# Changes to a helical minibinder against a PadR-family regulator

The target was a transcription regulator PadR N-terminal domain-containing protein from Gemmatimonadota: MTDLRLRDFEELVLLSVRLEGDDACGVTIQQVLDLEAGRAVSLGAIYTALDRLARKGLVESWLGEPTPVRGGRRKRHYRITRAGLELLTEVRRTRDRMWHKAGPTGVKQEATR

The starting design was a 79-residue minibinder: GDDDDDDDEDKKMVKSLVNLFQIAKEEIKDNGIKLTKKEKEEFKQGFIDELKYENDSPEDIVEAVEELEKTLDEFVKEL

Structure prediction before any mutation:
Amino acid sequence: MTDLRLRDFEELVLLSVRLEGDDACGVTIQQVLDLEAGRAVSLGAIYTALDRLARKGLVESWLGEPTPVRGGRRKRHYRITRAGLELLTEVRRTRDRMWHKAGPTGVKQEATR
Amino acid sequence: GDDDDDDDEDKKMVKSLVNLFQIAKEEIKDNGIKLTKKEKEEFKQGFIDELKYENDSPEDIVEAVEELEKTLDEFVKEL
Repeated sequence: MTDLRLRDFEELVLLSVRLEGDDACGVTIQQVLDLEAGRAVSLGAIYTALDRLARKGLVESWLGEPTPVRGGRRKRHYRITRAGLELLTEVRRTRDRMWHKAGPTGVKQEATR
Repeated sequence: GDDDDDDDEDKKMVKSLVNLFQIAKEEIKDNGIKLTKKEKEEFKQGFIDELKYENDSPEDIVEAVEELEKTLDEFVKEL
């Protein structure tokens, strides 16, 4: 039985779901991870991570309705839950605190943007 | 029967992963994505790894891993 803590990869997947709102799916999450995090990950890793997040109550999913524009195809959609957002916020708060305590010598690398 | 259902925890996990694989496969096809041979293997391996990851004693699930791998080998050909 796994605890509710986010692993590094699960955090990135959950962030990707949050970034995409109600339109997140495994393929678009892969694109977000490549584009935003520089992570080339397999679709297998993404879909199984999504399933794990759903079992932890951090995302929810449903099958969308077929649309005439898309030729009637159905897609499984994901969205972040309240619990998922709260956990992301806690993880960020912890990291921000540690970066702040590290002081200027650690912060300069982050400022390149 | 009910006794068979209680003894089928590994089979339920394998079936759940096969269902998830099929969902992912159909989405890949719907987006017109063509996977290389290497990418197909990595796609399959993600589900195999998930089964192994959920267990503390990987040797206890060798038959389930082999069943999952055999099943996914057949379905990945559809990509």

The site centred on a target helix that presented Leu43, Gly44, Tyr47 and Thr48, followed by the charged Asp51, Arg52 and Arg55. The target's Cys25, Val27 and a basic stretch containing Arg73, Lys75 and Arg76 formed one flank, and its Arg7 lay on the other. The binder met this surface with helices 1 and 2 and the loop between them.

Nothing was measured in a lab: all structures were predicted, and each effect was judged by computation. Each round was built on and compared with the best design so far, called the reference.

## Round 1: E27P+D30Q+E54D

In binder helix 1, Glu27 lay against the target's Cys25, Val27 and Tyr47 and hydrogen-bonded to the tyrosine, while Asp30 formed a salt bridge with target Arg73. Glu54, in helix 2, paired with target Arg55. The E27P+D30Q+E54D variant was predicted to bind far less tightly than the reference. It had no reliable placement on the target. Proline may have disrupted helix 1, though its effect was not isolated.

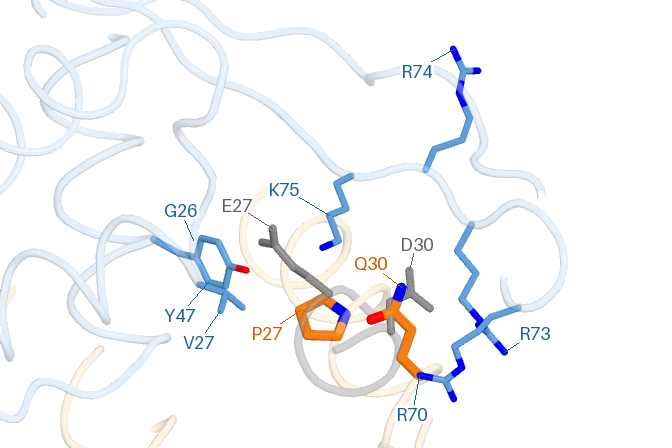
E27P and D30Q near target Val27, Tyr47 and Arg73, with old side chains in gray, new ones in orange and target residues in blue. Dashes in these pictures mark polar contacts in a single prediction; the discussion ignores those that don't recur across predictions.

## Round 2: F47Q

The binder's Phe47, in helix 2, rested on target Gly44 and Thr48. Relative to the reference, F47Q was predicted to bind far worse, and no dependable complex emerged. Glycine leaves an open patch on a helix, which a broad aromatic ring probably covered better than a flexible, polar glutamine.

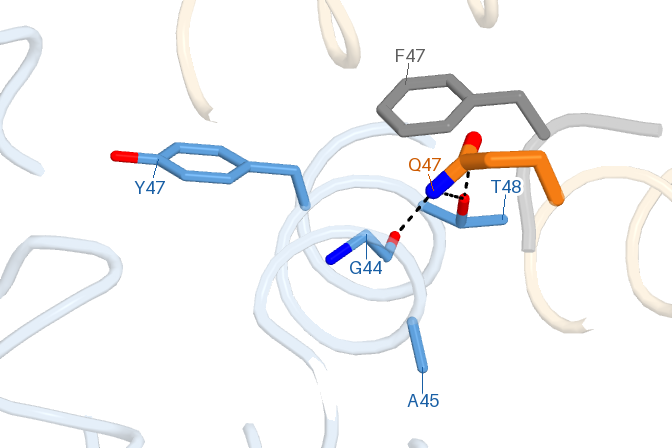
F47Q beside target Gly44, Tyr47 and Thr48.

## Round 3: E27K+E42I+Y53L

Binder Glu27, the partner of target Tyr47, changed along with two helix 2 residues: Glu42, which grazed target Ser42, and Tyr53, which contacted target Arg7 and Arg52. As a result of E27K+E42I+Y53L, predicted affinity fell sharply. The binding mode became uncertain. Placing a lysine near the target's basic stretch was one plausible cause.

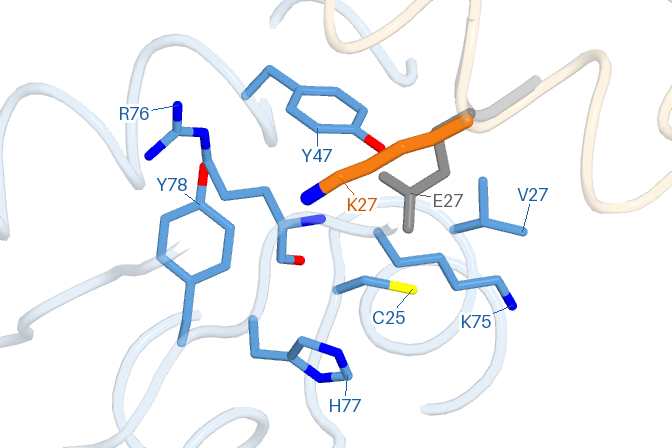
E27K laid onto the earlier design's pose, with target Val27, Tyr47, Lys75 and Arg76.

## Round 4: E27L+D30K+E42T

These changes removed the binder's acids facing target Tyr47, Arg73 and, more loosely, Ser42. Owing to E27L+D30K+E42T, the modelled complex weakened greatly and had no trustworthy geometry. Leucine could not supply the hydrogen bond to Tyr47, and lysine may have repelled Arg73, but the contributions could not be separated.

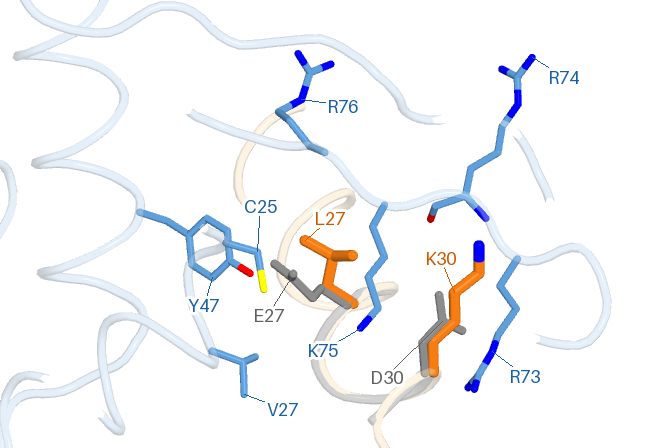
E27L and D30K laid onto the earlier design's pose, with target Tyr47, Arg73 and Lys75.

## Round 5: A24L

Ala24, in binder helix 1, sat against the ring of target Tyr47. With A24L, computed binding came out far weaker than for the reference. The variant could not be placed with confidence. The space beside the tyrosine probably accommodated a methyl group but not the bulk of leucine.

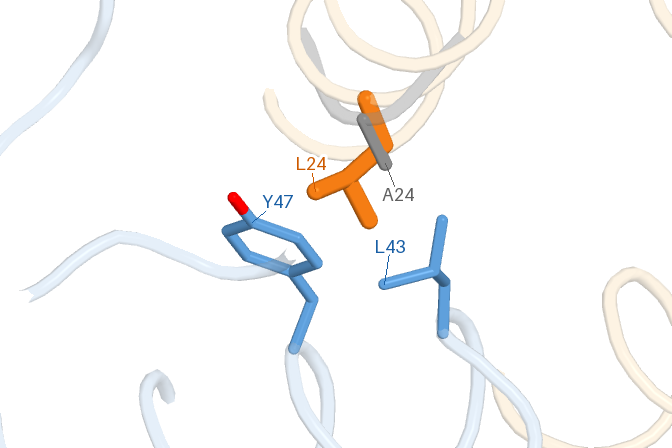
A24L beside target Leu43 and Tyr47.

## Round 6: E27Q

Here binder Glu27, which touched target Cys25, Val27 and Tyr47, was changed alone. What E27Q produced was weaker predicted binding. Gln27 still lay against Tyr47 but no longer hydrogen-bonded to it, instead contacting target Lys75 and Arg76 and bonding to the Arg76 backbone. Binder Asn31 gained a hydrogen bond to Lys75, while binder Ile23 lost contact with Arg76. Because glutamine nearly matches glutamate in size, the result suggested that the carboxylate itself mattered.

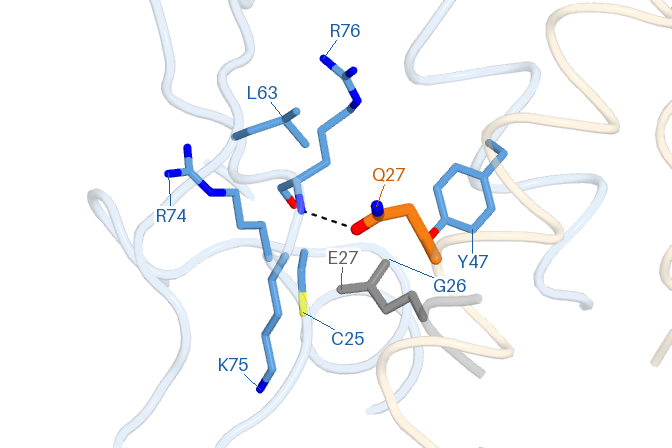
E27Q among target Tyr47, Lys75 and Arg76.

## Round 7: F43E

Phe43, in binder helix 2, covered target Leu43 and Gly44. The complex with the F43E variant was predicted to be far less tight than the reference complex, and no clear arrangement was found. Burying a charge against this nonpolar patch was probably costly, as was losing the ring.

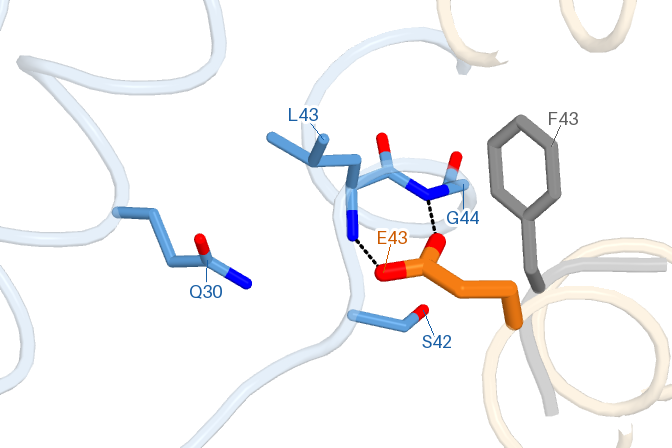
F43E beside target Ser42, Leu43 and Gly44.

## Round 8: Y53T

Binder Tyr53 hydrogen-bonded to target Arg7 and leaned on both Arg7 and Arg52. Relative to the reference, Y53T was expected to bind about the same, and it was not kept. Thr53 only brushed Arg7. The tyrosine's contacts apparently added little, perhaps because water competes well for polar groups at the rim of an interface.

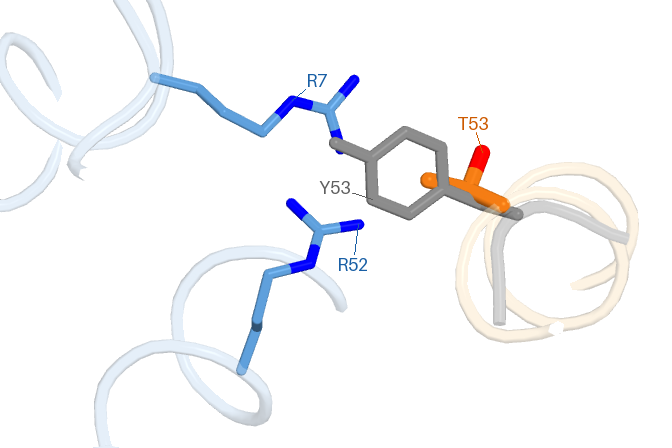
Y53T with target Arg7 and Arg52.

## Round 9: E27N+I33T+E50H

Besides Glu27 at target Tyr47, this round altered the binder's loop residue Ile33, which touched target Val27, and Glu50 in helix 2, which lay against target Thr48 and formed a salt bridge with Arg52. As a result of E27N+I33T+E50H, computed affinity dropped steeply. No credible pose remained. Losing either acid or the nonpolar loop contact could have contributed.

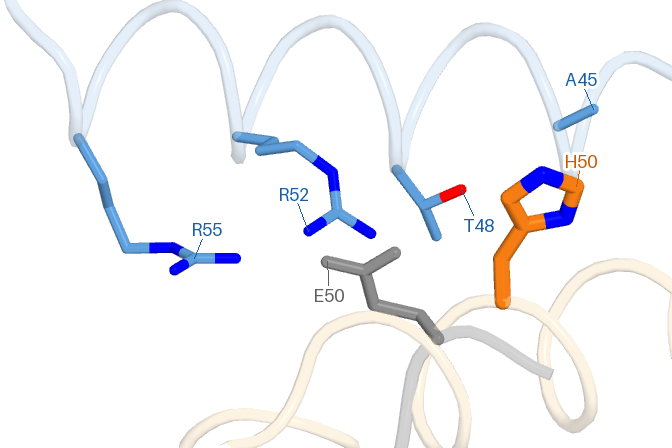
E50H laid onto the earlier design's pose, with target Thr48, Arg52 and Arg55.

## Round 10: I33R+E50V+E54D

Binder Ile33 met target Val27, while binder Glu50 and Glu54 paired with target Arg52 and Arg55, respectively. Owing to I33R+E50V+E54D, the predicted complex weakened severely, leaving its contacts undefined. A charge beside Val27 and the loss of the acid facing Arg52 were both plausible liabilities, but neither was tested alone.

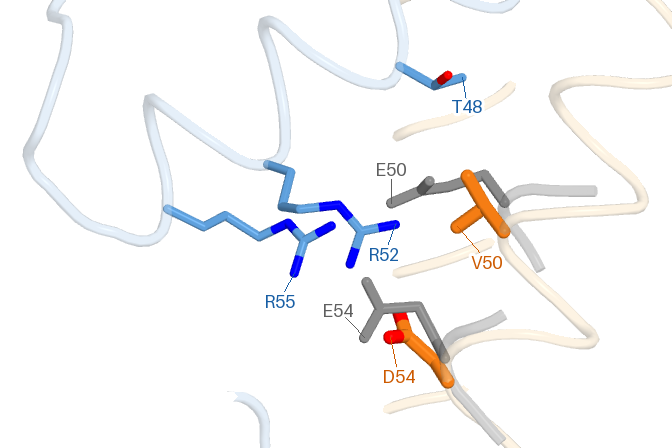
E50V and E54D laid onto the earlier design's pose, with target Thr48, Arg52 and Arg55.

## Round 11: L20I+A24E+N31S

In binder helix 1, Leu20 contacted target Tyr47, Thr48 and Asp51, Ala24 met Tyr47, and Asn31 skimmed target Val27, Arg73 and Lys75. With L20I+A24E+N31S, modelled binding came out far weaker than for the reference. The binder's position was unresolved. Crowding at position 24 would fit the A24L result, although the other changes may have shared the blame.

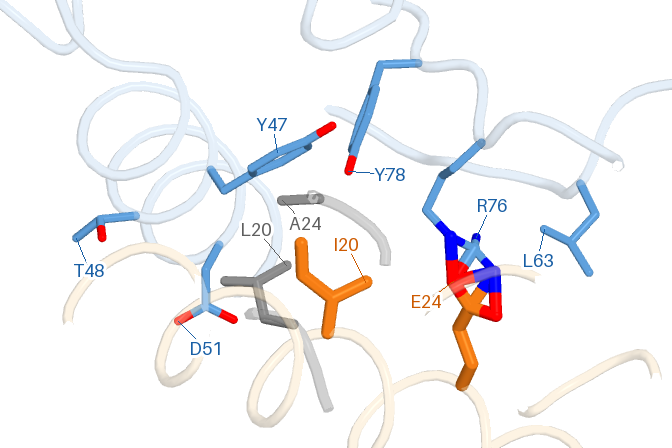
L20I and A24E near target Tyr47, Thr48 and Asp51.

## Round 12: K29L+N31H+E54R

Lys29 in binder helix 1 had no consistent target contact, Asn31 had only glancing ones, and Glu54 paired with target Arg55. What K29L+N31H+E54R produced was tighter predicted binding, and the variant became the reference.

His31 settled against target Val27, while Leu29 still made no steady contact. Arg54 formed a salt bridge with target Asp51, although it also lay against the like-charged Arg55. Binder Glu27 and Asp30 lost their packing against target Cys25 and Arg73, respectively. Better coverage of Val27 by the histidine ring may have helped, but no single change could be credited.

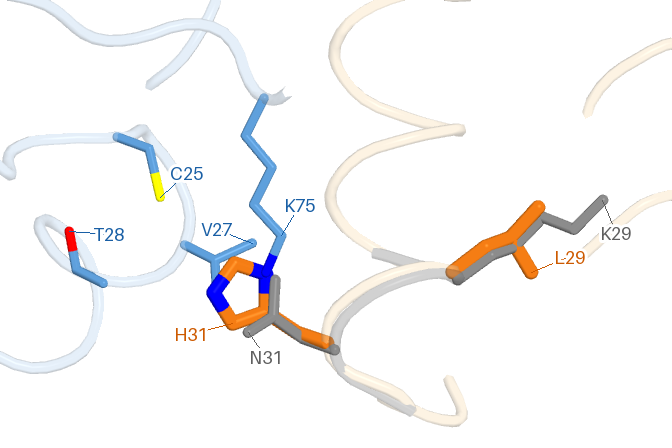
N31H and K29L with target Cys25, Val27 and Lys75.

## Round 13: I23M+E27D+F75E

In the new reference, binder Ile23 touched target Arg76, and Glu27 hydrogen-bonded to target Tyr47 and the Arg76 backbone. Phe75, in binder helix 3, had no regular contact with the target. The I23M+E27D+F75E variant was predicted to bind more tightly than the reference, and all three changes were carried forward.

Asp27 preserved those hydrogen bonds, and Met23 reached both Tyr47 and Arg76. Binder His31 added contacts with target Cys25 and Lys75, and binder Glu50 no longer sat close to the like-charged target Asp51. A shorter acid and a flexible methionine may have let helix 1 fit more closely. The contacts offered no explanation for any effect of Glu75.

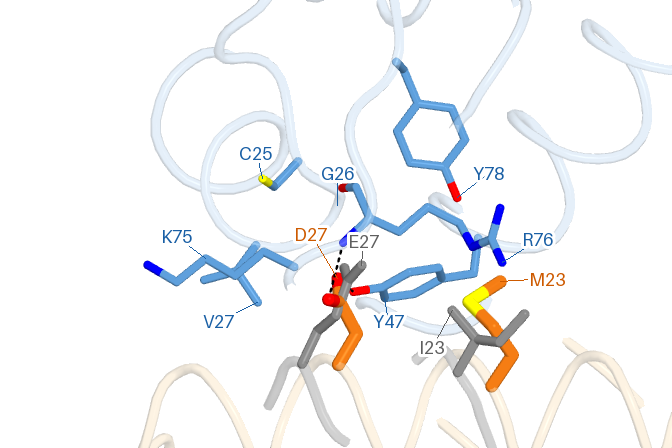
E27D and I23M near target Tyr47, Lys75 and Arg76.

## Round 14: D30A

Binder Asp30 now rested against target Arg73 without its original salt bridge. Relative to the reference, D30A was predicted to bind better, and it was kept. Ala30 contacted target Arg73 and Lys75. Binder Ile28 gained contact with target Tyr47 and Leu29 with Arg73, while Met23 lost its contact with Tyr47. Small, helix-favoring alanine probably let this part of the binder nestle closer to the target loop.

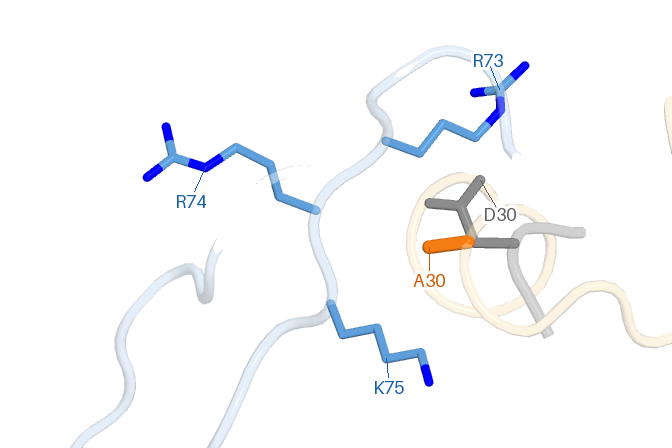
D30A beside target Arg73, Arg74 and Lys75.

## Round 15: L20P

Binder Leu20 lay against target Thr48 and Asp51. As a result of L20P, predicted affinity decreased greatly, and no convincing complex formed. Proline lacks the backbone hydrogen needed for helical hydrogen bonding, so it probably distorted helix 1 as well as removing the leucine's packing.

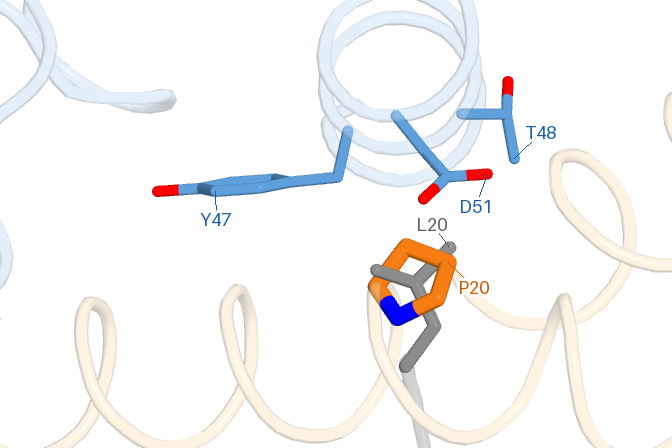
L20P near target Tyr47, Thr48 and Asp51.

## Round 16: R54N

Binder Arg54 formed a salt bridge with target Asp51 while sitting near target Arg55. After R54N, the modelled complex stayed about as strong as before, and the reference was retained. Asn54 made no lasting target contact. The arginine's attraction and repulsion may have roughly cancelled, or this exposed position may simply have mattered little.

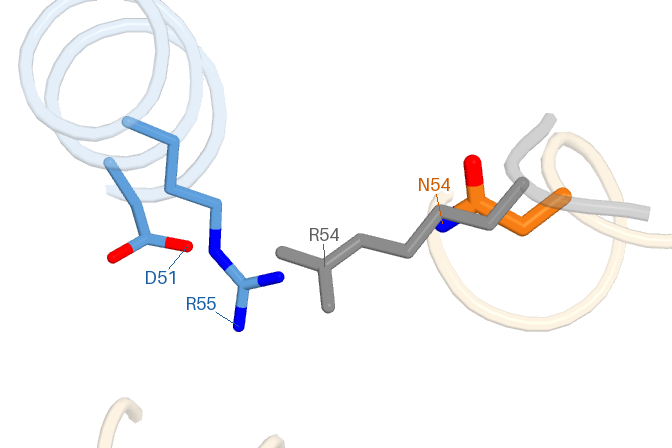
R54N with target Asp51 and Arg55.

## Round 17: D27N+F43Y+E50L

Binder Asp27 hydrogen-bonded to target Tyr47 and the Arg76 backbone, Phe43 covered target Leu43 and Gly44, and Glu50 paired with target Arg52. With D27N+F43Y+E50L, predicted binding came out far weaker than for the reference. No pose could be trusted. Neutralizing position 27 echoed E27Q, but an added hydroxyl at the nonpolar patch or the lost salt bridge could also have hurt.

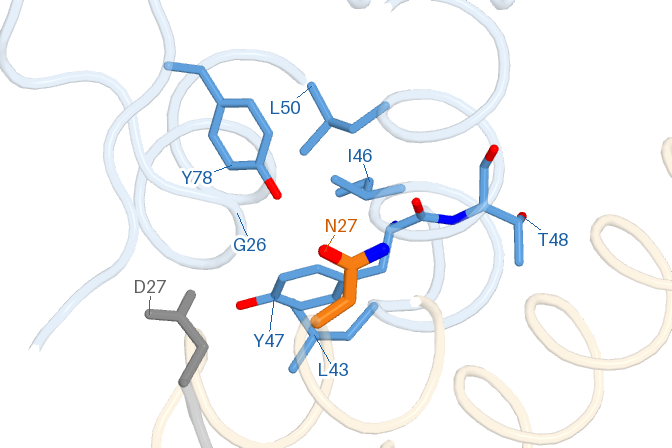
D27N laid onto the earlier design's pose, with target Gly26, Leu43, Tyr47 and Tyr78.

## Round 18: F47L

Binder Phe47 still lay across target Gly44 and Thr48. What F47L produced was much weaker computed binding. Leu47 lost Gly44 and scarcely reached Thr48. Together with F47Q, this suggested that the position needed the ring's reach and flat shape, and that being nonpolar was not enough.

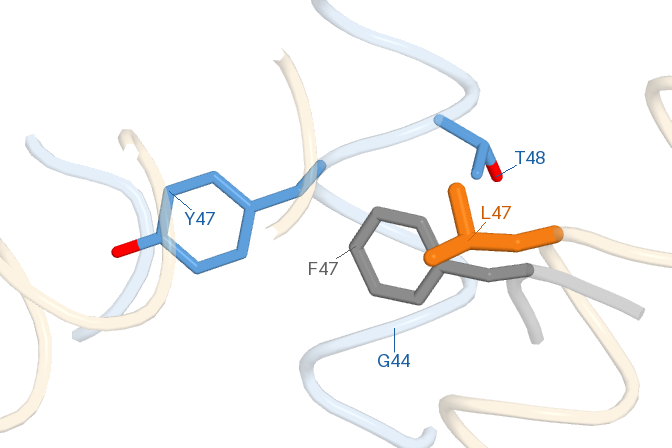
F47L beside target Gly44, Tyr47 and Thr48.

## The final design

The best design came from round 14 and carried I23M+E27D+K29L+D30A+N31H+E54R+F75E: GDDDDDDDEDKKMVKSLVNLFQMAKEDILAHGIKLTKKEKEEFKQGFIDELKYRNDSPEDIVEAVEELEKTLDEEVKEL

It was predicted to bind far better than the starting design, with a confidently modelled interface.

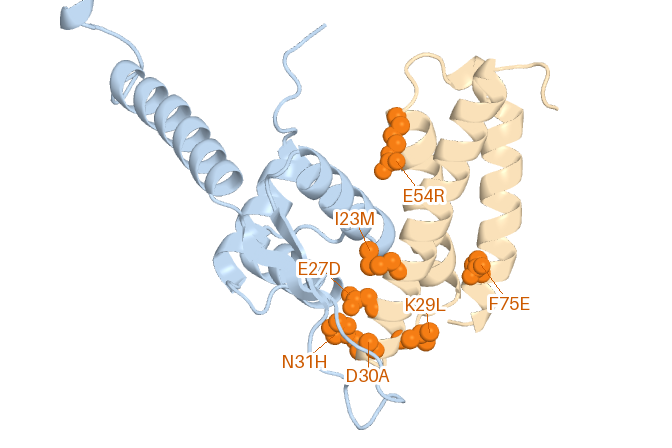
The whole final complex, with the target in pale blue, the binder in pale orange and side chains that differ from the start as orange spheres.

## What this target wanted from a binder

The predictions favored a close-fitting nonpolar core over the target's Leu43, Gly44, Tyr47 and Thr48. On the binder, that meant phenylalanines at 43 and 47, a small alanine at 24, and leucine at 20 in an unbroken helix. They also favored an acid at 27 to hydrogen-bond with target Tyr47, with aspartate filling that role in the best design.

Beside the target's basic loop, alanine at binder position 30 was preferred to aspartate, so an opposite charge was not automatically the best partner. Binder Met23 and His31 added packing but arrived with other changes. Ile33 and Glu50 looked worth retaining for their contacts with target Val27 and Arg52, although neither was changed alone. Binder positions 53 and 54 each tolerated a smaller polar residue.

The predictions argued against proline in helix 1, bulk at 24, a neutral or positive side chain at 27, an acid at 43, and giving up the aromatic ring at 47.